Mutational analysis of a minibinder against CyaY

The target was the iron donor protein CyaY from Bryobacterales, a bacterial member of the frataxin family.

Target sequence: MLTDQEFQQRVDQTLETVFAKLAGASDDYDFDVDMNNGALTVEFEEPRERFVVSPNSPVKQIWVSAHVQSYKFDWKPEADAFVLPDSGQTLEDLMVSAIQKRIPDFHL

Starting binder, 78 residues: NVRVRSIVDVIFSLFDDSEKKEVRDHLNEALSEEGLTESDSVDPRMSRRIVEKFFKKQFGDNKVLQEAITEVVLKRLQ

The predicted pose of the binder on its target:
Amino acid sequence: MLTDQEFQQRVDQTLETVFAKLAGASDDYDFDVDMNNGALTVEFEEPRERFVVSPNSPVKQIWVSAHVQSYKFDWKPEADAFVLPDSGQTLEDLMVSAIQKRIPDFHL
Amino acid sequence: NVRVRSIVDVIFSLFDDSEKKEVRDHLNEALSEEGLTESDSVDPRMSRRIVEKFFKKQFGDNKVLQEAITEVVLKRLQ
């Protein structure tokens, strides 16, 4: 069970890493990425669409909204990562697959 | 118009069993504040108002999460 401080540290590290990778890639692909108030957003134009990544601190999860779906990531100590419980996908894995639905040749 | 029960069902689908008591309490508060029960039918403006009120109680000051998940719920009700 993570403490509030441990959760926040792992969220910050996870979001910073994913943000840096997506921001680097956004120069080459038609999307924008932003980090505000601890939440990461990915935006597309035409058709306009927005993905949102935000911590949900009371339940110690990272929540994602993408393609009219919600995803809840739990910290998995043995993976040293936030993962989807059913698949084991990391936040990076999900974000790549979500972006690929809009941009099929997208790669980090 | 949608039944309030449908709104309740979609919201509950987003949360784990361990969270459902807290979710139920916040939903009951939101409905009581609007004078509604689950058997009522509401128009889209009231649907949004109920969902927004619930997520404000549930997610507190995390407005980004409130807005994102509100839109997920409302689109699933269409």

The site lay mainly on the target's strands, where nonpolar Ala39, Val52 and Trp63 were accompanied by polar Ser54, Asn56, Gln69, Ser70 and Lys72. It extended to target Val59 in a helix and Val68 in a loop. Every structure and binding outcome here was computed, and none was measured. Each step mutated the incumbent, the best design so far. Residues below are the binder's unless assigned to the target.

1. Val64Met and Leu65Asn altered helix 4, where Val64 had touched target Ala39 and Leu65 had lain against target Ser54, Asn56 and Trp63. In the prediction, the pair appeared to compromise binding severely. The variant could not be placed reliably, perhaps because polar asparagine was a poor substitute for interfacial leucine, although neither mutation was isolated.

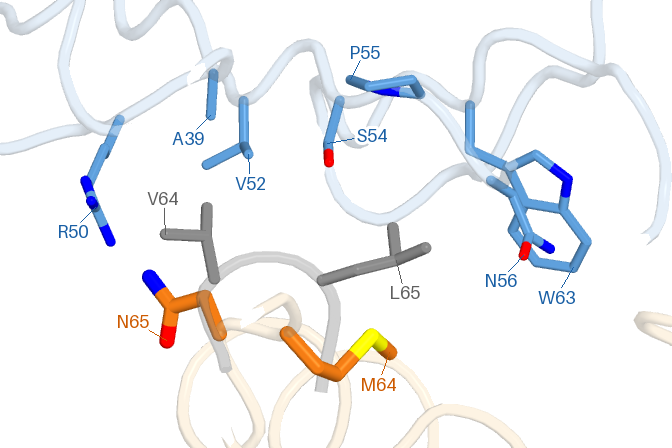
Leu65Asn and Val64Met laid onto the incumbent's pose, with old side chains gray, new ones orange, and target residues including Ala39, Ser54 and Trp63 blue. The close-ups each come from a single predicted structure, whose polar contacts are dashed; the discussion ignores those that don't recur across predictions.

2. Ala68Phe and Arg76Val replaced an alanine resting on target Val52 and an arginine grazing target Val68, Gln69 and Ser70. All told, the variant was predicted to bind far more weakly. No dependable complex emerged, possibly because a phenyl ring could not fit in alanine's space.

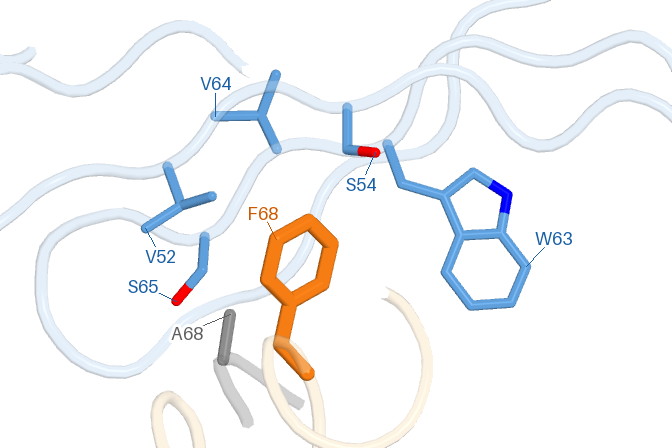
Ala68Phe with target Val52, Ser54 and Trp63.

3. Ala30Val and Lys63Glu, at positions without consistent target contact, accompanied Val72Leu, whose valine had touched target Val68. Adding these mutations was expected to make binding weaker. Leu72 reached target Val68, Gln69 and Ser70, and Arg76 settled against target Val68, while Phe59 lost target Asn56. These contacts did not clearly explain the decline.

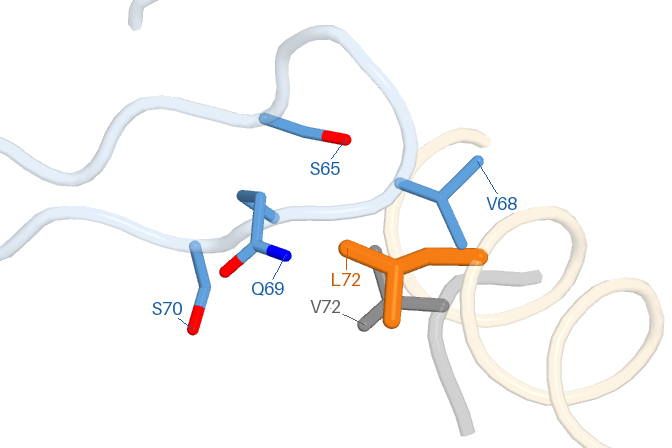
Val72Leu with target Val68, Gln69 and Ser70.

4. Val64Tyr and Lys75Trp replaced helix 4 residues that had met target Ala39 and Val68, respectively. The pair appeared highly detrimental to modelled binding. The binder's position became uncertain, suggesting that one or both rings were too bulky.

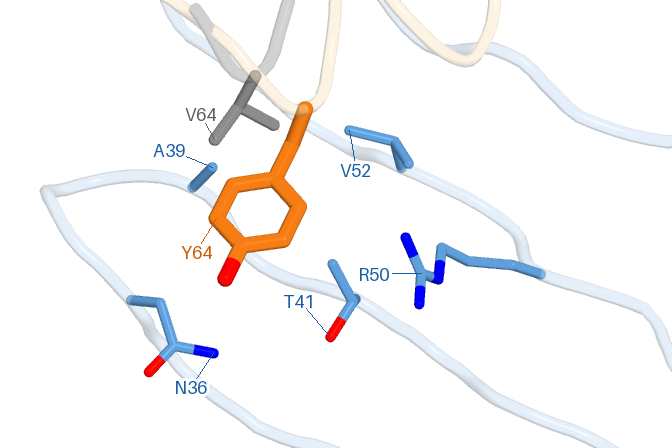
Val64Tyr with target Ala39, Thr41 and Val52.

5. Glu19Phe, Phe59Ser and Arg76Tyr came together. Phe59 in helix 3 had leaned on target Asn56 and Trp63, whereas Glu19 had only brushed target Val59 and Arg76 target Val68 to Ser70. Relative to the incumbent, predicted binding deteriorated sharply. No reliable interface remained, and loss of the ring against target Trp63 was one plausible cause.

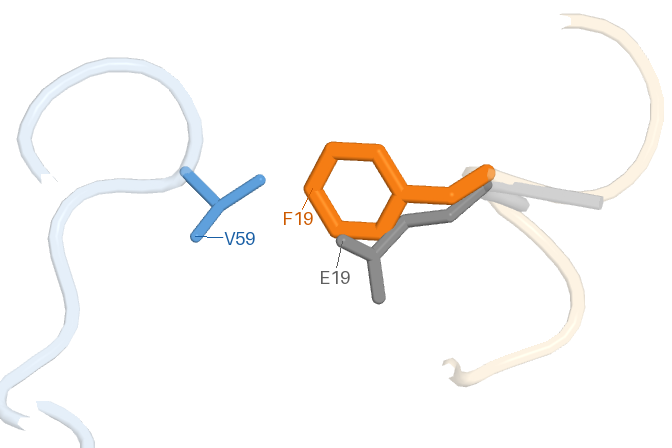
Glu19Phe laid onto the incumbent's pose, with target Val59.

6. Leu14Ile, Phe15His and Asp40Met changed a leucine with a backbone hydrogen bond to target Lys72, a loop phenylalanine against target Trp63, and an aspartate without lasting contact. With these in place, the target was predicted to be engaged far worse than by the incumbent. The complex was poorly defined, perhaps because the more polar histidine covered the tryptophan less well.

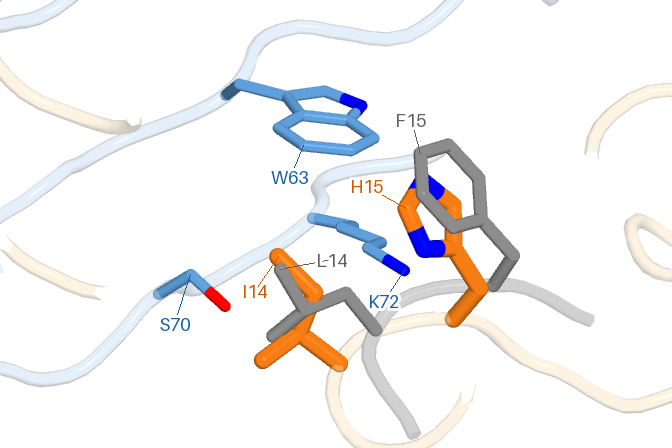
Leu14Ile and Phe15His with target Trp63, Ser70 and Lys72.

7. Glu19Gln alone removed the charge from a helix 2 residue that had scarcely reached target Val59. By computation, it appeared to compromise binding severely. No trustworthy placement was found, a result that so marginal a contact did not explain.

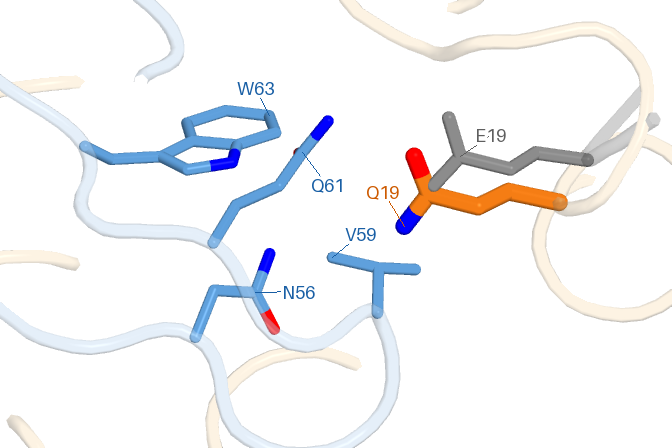
Glu19Gln with target Asn56, Val59, Gln61 and Trp63.

8. Leu14Tyr, Asn62Phe and Val64Phe introduced aromatic rings. Loop residue Asn62 had hydrogen-bonded to target Ser54 and the target Pro55 backbone, while Leu14 and Val64 had met target Lys72 and Ala39. Overall, the variant was modelled as binding much more weakly. Its orientation was unresolved, with added bulk and the loss of asparagine's amide both possible causes.

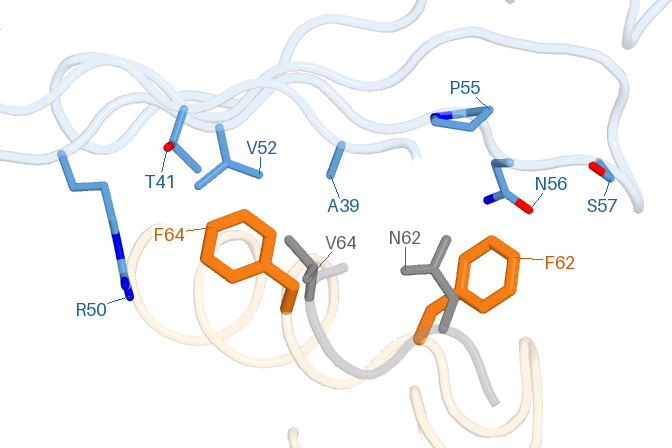
Asn62Phe and Val64Phe with target Ala39, Pro55 and Asn56.

9. Phe15Glu, Val64Tyr and Ala68Ser altered nonpolar contacts with target Trp63, Ala39 and Val52, respectively. Adding them was expected to make binding far weaker. No credible complex resulted, plausibly reflecting the cost of burying charged or polar groups against hydrophobic partners.

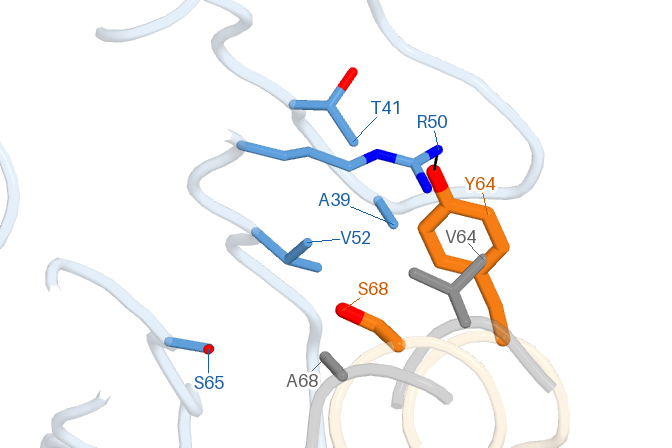
Val64Tyr and Ala68Ser with target Ala39, Val52 and Ser65.

10. Phe15Leu and Phe59Met replaced both rings lying against target Trp63, and Val72Ala shortened a contact with target Val68. The combination appeared strongly detrimental to predicted binding. The binder could not be positioned with confidence, suggesting that hydrophobicity alone did not substitute for size and shape.

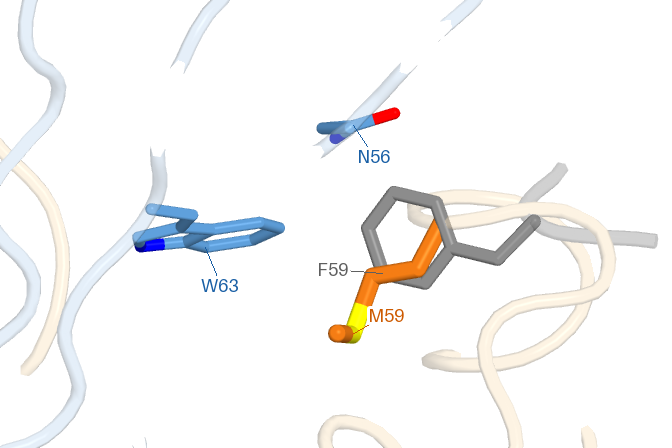
Phe59Met with target Asn56 and Trp63.

11. Ile69Glu and Lys75Arg changed helix 4 residues that had rested on target Trp63 and Val68, respectively. Relative to the incumbent, predicted binding improved greatly, and both mutations were carried forward. Both contacts persisted and Glu69 added a hydrogen bond to target Ser70, although Phe59 lost target Asn56. Glutamate may have suited this mixed surface, offering methylenes to the ring and a carboxylate to the hydroxyl, but Arg75 could also have contributed.

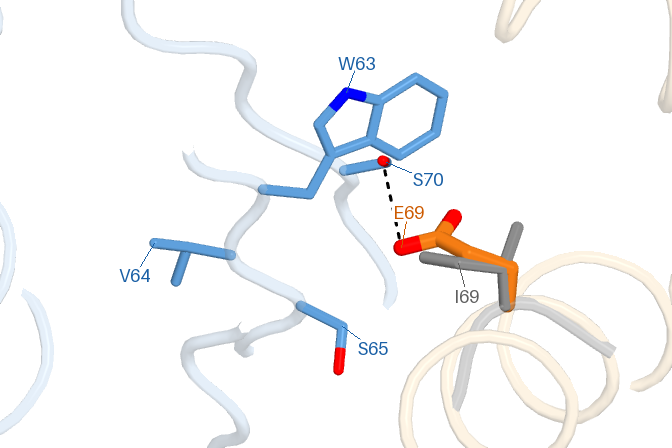
Ile69Glu with target Trp63, Ser65 and Ser70.

12. Arg76Gln replaced an arginine that by then hydrogen-bonded to the target's Val68 backbone and Gln69. With glutamine in place, the target was predicted to be engaged better than by the incumbent, and the mutation was retained. Gln76 kept only the backbone bond, so contacts alone did not explain the gain; a neutral amide may have been cheaper to desolvate.

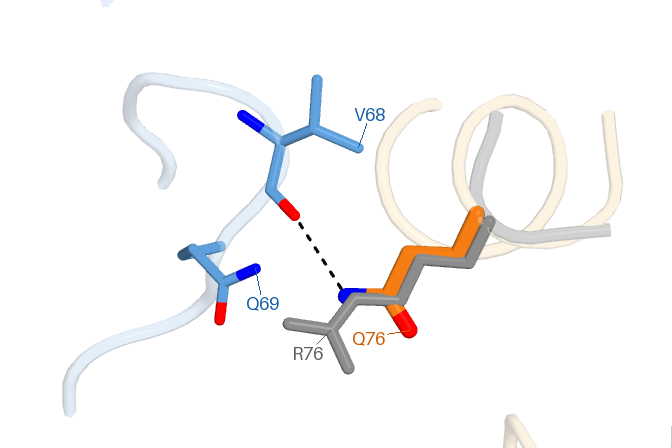
Arg76Gln with target Val68 and Gln69.

13. Glu69Asp shortened the side chain that had spanned target Trp63 and Ser70. In the model, it appeared to compromise binding severely. No reliable arrangement survived. Since the charge was unchanged, the missing methylene probably denied aspartate the reach to serve both partners.

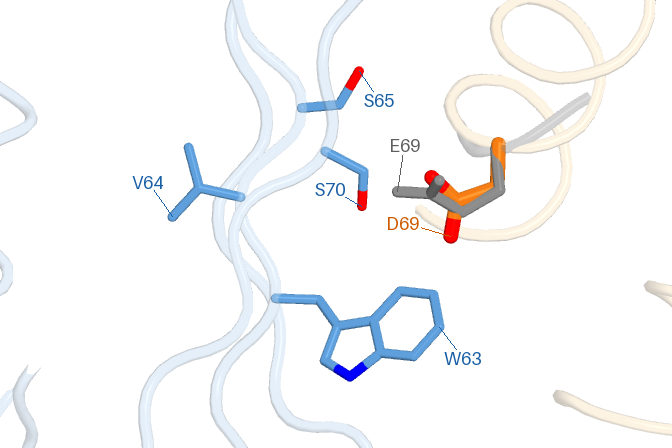
Glu69Asp with target Trp63, Ser65 and Ser70.

14. Ser6Asp and Asp40Gln, at positions without persistent target contact, joined Glu19Gln at the fringe of target Val59. All told, the variant was predicted to bind about as well, and the incumbent stayed. Contacts at these positions were unchanged. The contrast with step 7 suggested that the effect of Gln19 depended on the surrounding sequence.

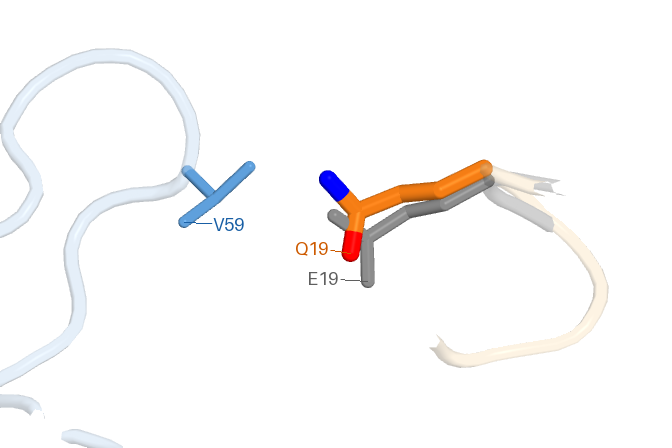
Glu19Gln with target Val59.

15. Phe59Arg, Leu65Phe and Ala68Gly changed central contacts: Phe59 had touched target Trp63, Leu65 target Asn56 and Trp63, and Ala68 target Val52. Adding these mutations was expected to make binding much weaker. The interface became indeterminate; buried charge, crowding or a helix loosened by glycine could each have been responsible.

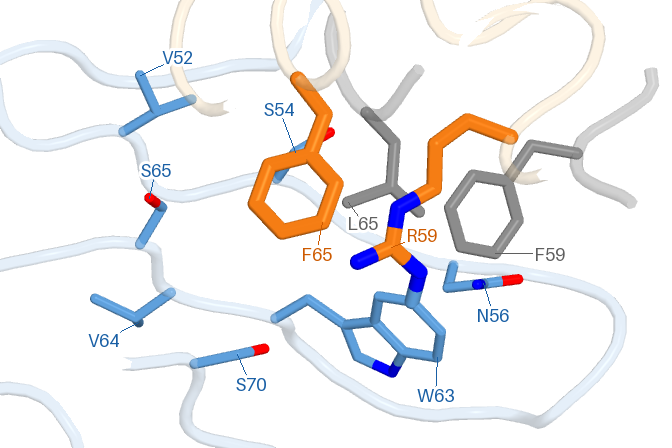
Leu65Phe and Phe59Arg with target Ser54, Asn56 and Trp63.

16. Leu14Ile, Glu19Gln and Glu69Met were combined. Leu14 had made a backbone hydrogen bond to target Lys72, Glu19 had skimmed target Val59, and Glu69 had bridged target Trp63 and Ser70. The set appeared beneficial to predicted binding and was carried forward. Ile14 kept its bond and gained target Trp63, Gln19 settled on target Val59, and Met69 lay across target Trp63 and Ser70. Leu65 exchanged target Trp63 for Ser54. Added nonpolar contact may have outweighed the lost glutamate hydrogen bond, though no single mutation could be credited.

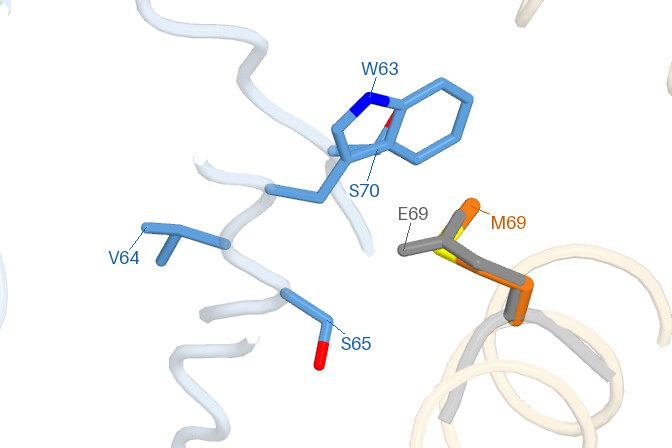
Glu69Met with target Trp63, Ser65 and Ser70.

17. Phe59Tyr added a hydroxyl to a ring against target Trp63, and Val64Ala trimmed the residue touching target Ala39. Compared with the incumbent, computed binding deteriorated sharply. No convincing placement remained, perhaps because the hydroxyl was poorly accommodated or alanine left a gap.

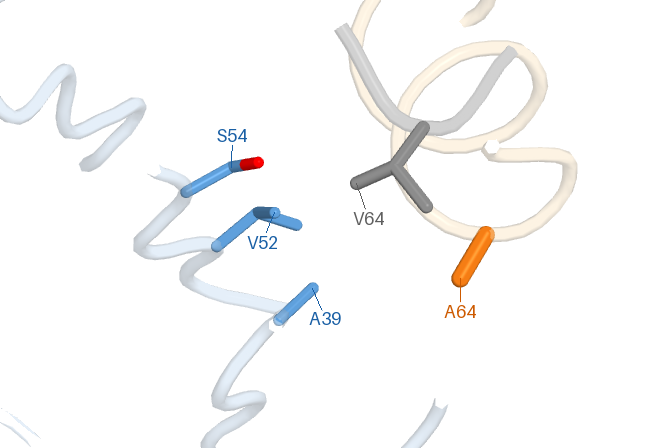
Val64Ala with target Ala39, Val52 and Ser54.

18. Ile14Leu, Gln66Arg and Met69Phe were made together. Ile14 had contacted target Trp63 and Lys72, Met69 target Trp63 and Ser70, and Gln66 no target residue consistently. With these in place, the target was predicted to be engaged far worse than by the incumbent. Leu14 kept its backbone bond but lost target Trp63, Arg66 found no regular partner, and Phe69 touched target Trp63, Ser65 and Ser70. The lost contact at position 14 or the rigid ring at 69 may have been responsible.

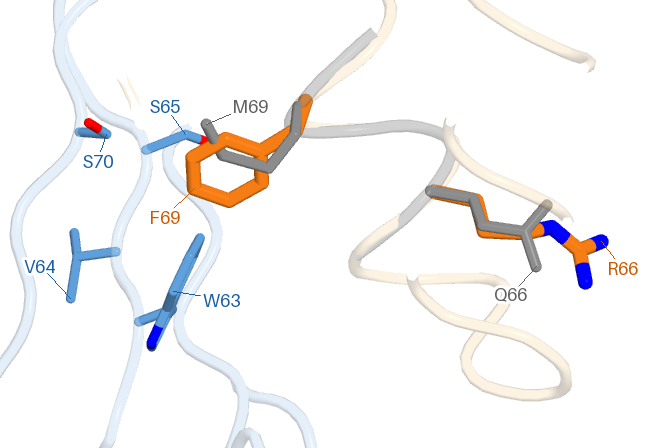
Met69Phe and Gln66Arg with target Trp63, Ser65 and Ser70.

The best design was that of step 16, carrying Leu14Ile, Glu19Gln, Ile69Met, Lys75Arg and Arg76Gln relative to the start. It had a confidently modelled interface and was predicted to bind far better than the starting design.

Final sequence: NVRVRSIVDVIFSIFDDSQKKEVRDHLNEALSEEGLTESDSVDPRMSRRIVEKFFKKQFGDNKVLQEAMTEVVLRQLQ

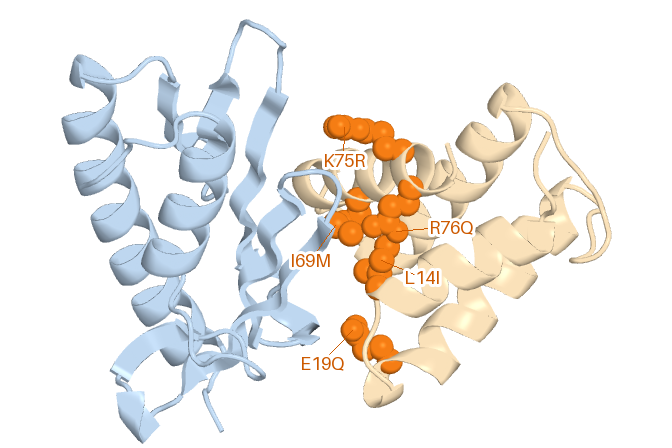
The final complex, with the target pale blue, the binder pale orange and side chains differing from the start as orange spheres.

Taken together, the predictions favored a binder that surrounded target Trp63 with nonpolar side chains: Ile14, Phe15, Phe59 and Met69. Position 69 seemed best served by a long, flexible residue reaching target Ser70, either methionine or glutamate. Along helix 4, the favored design kept modest aliphatic residues, with Val64 against target Ala39, Leu65 against target Ser54 and Asn56, Ala68 against target Val52, and Val72 against target Gln69. Around this core, Asp16 formed a salt bridge with target Lys72, Asn62 and Gln76 hydrogen-bonded to the target backbone at Pro55 and Val68, and Gln19 and Arg75 rested on target Val59 and Val68.

The predictions disfavored aspartate at binder position 69, as well as variants that replaced Phe15 or Phe59 or put aromatic rings on the contact face of helix 4. The latter two cautions were less certain, since they rested on mutations made in combination.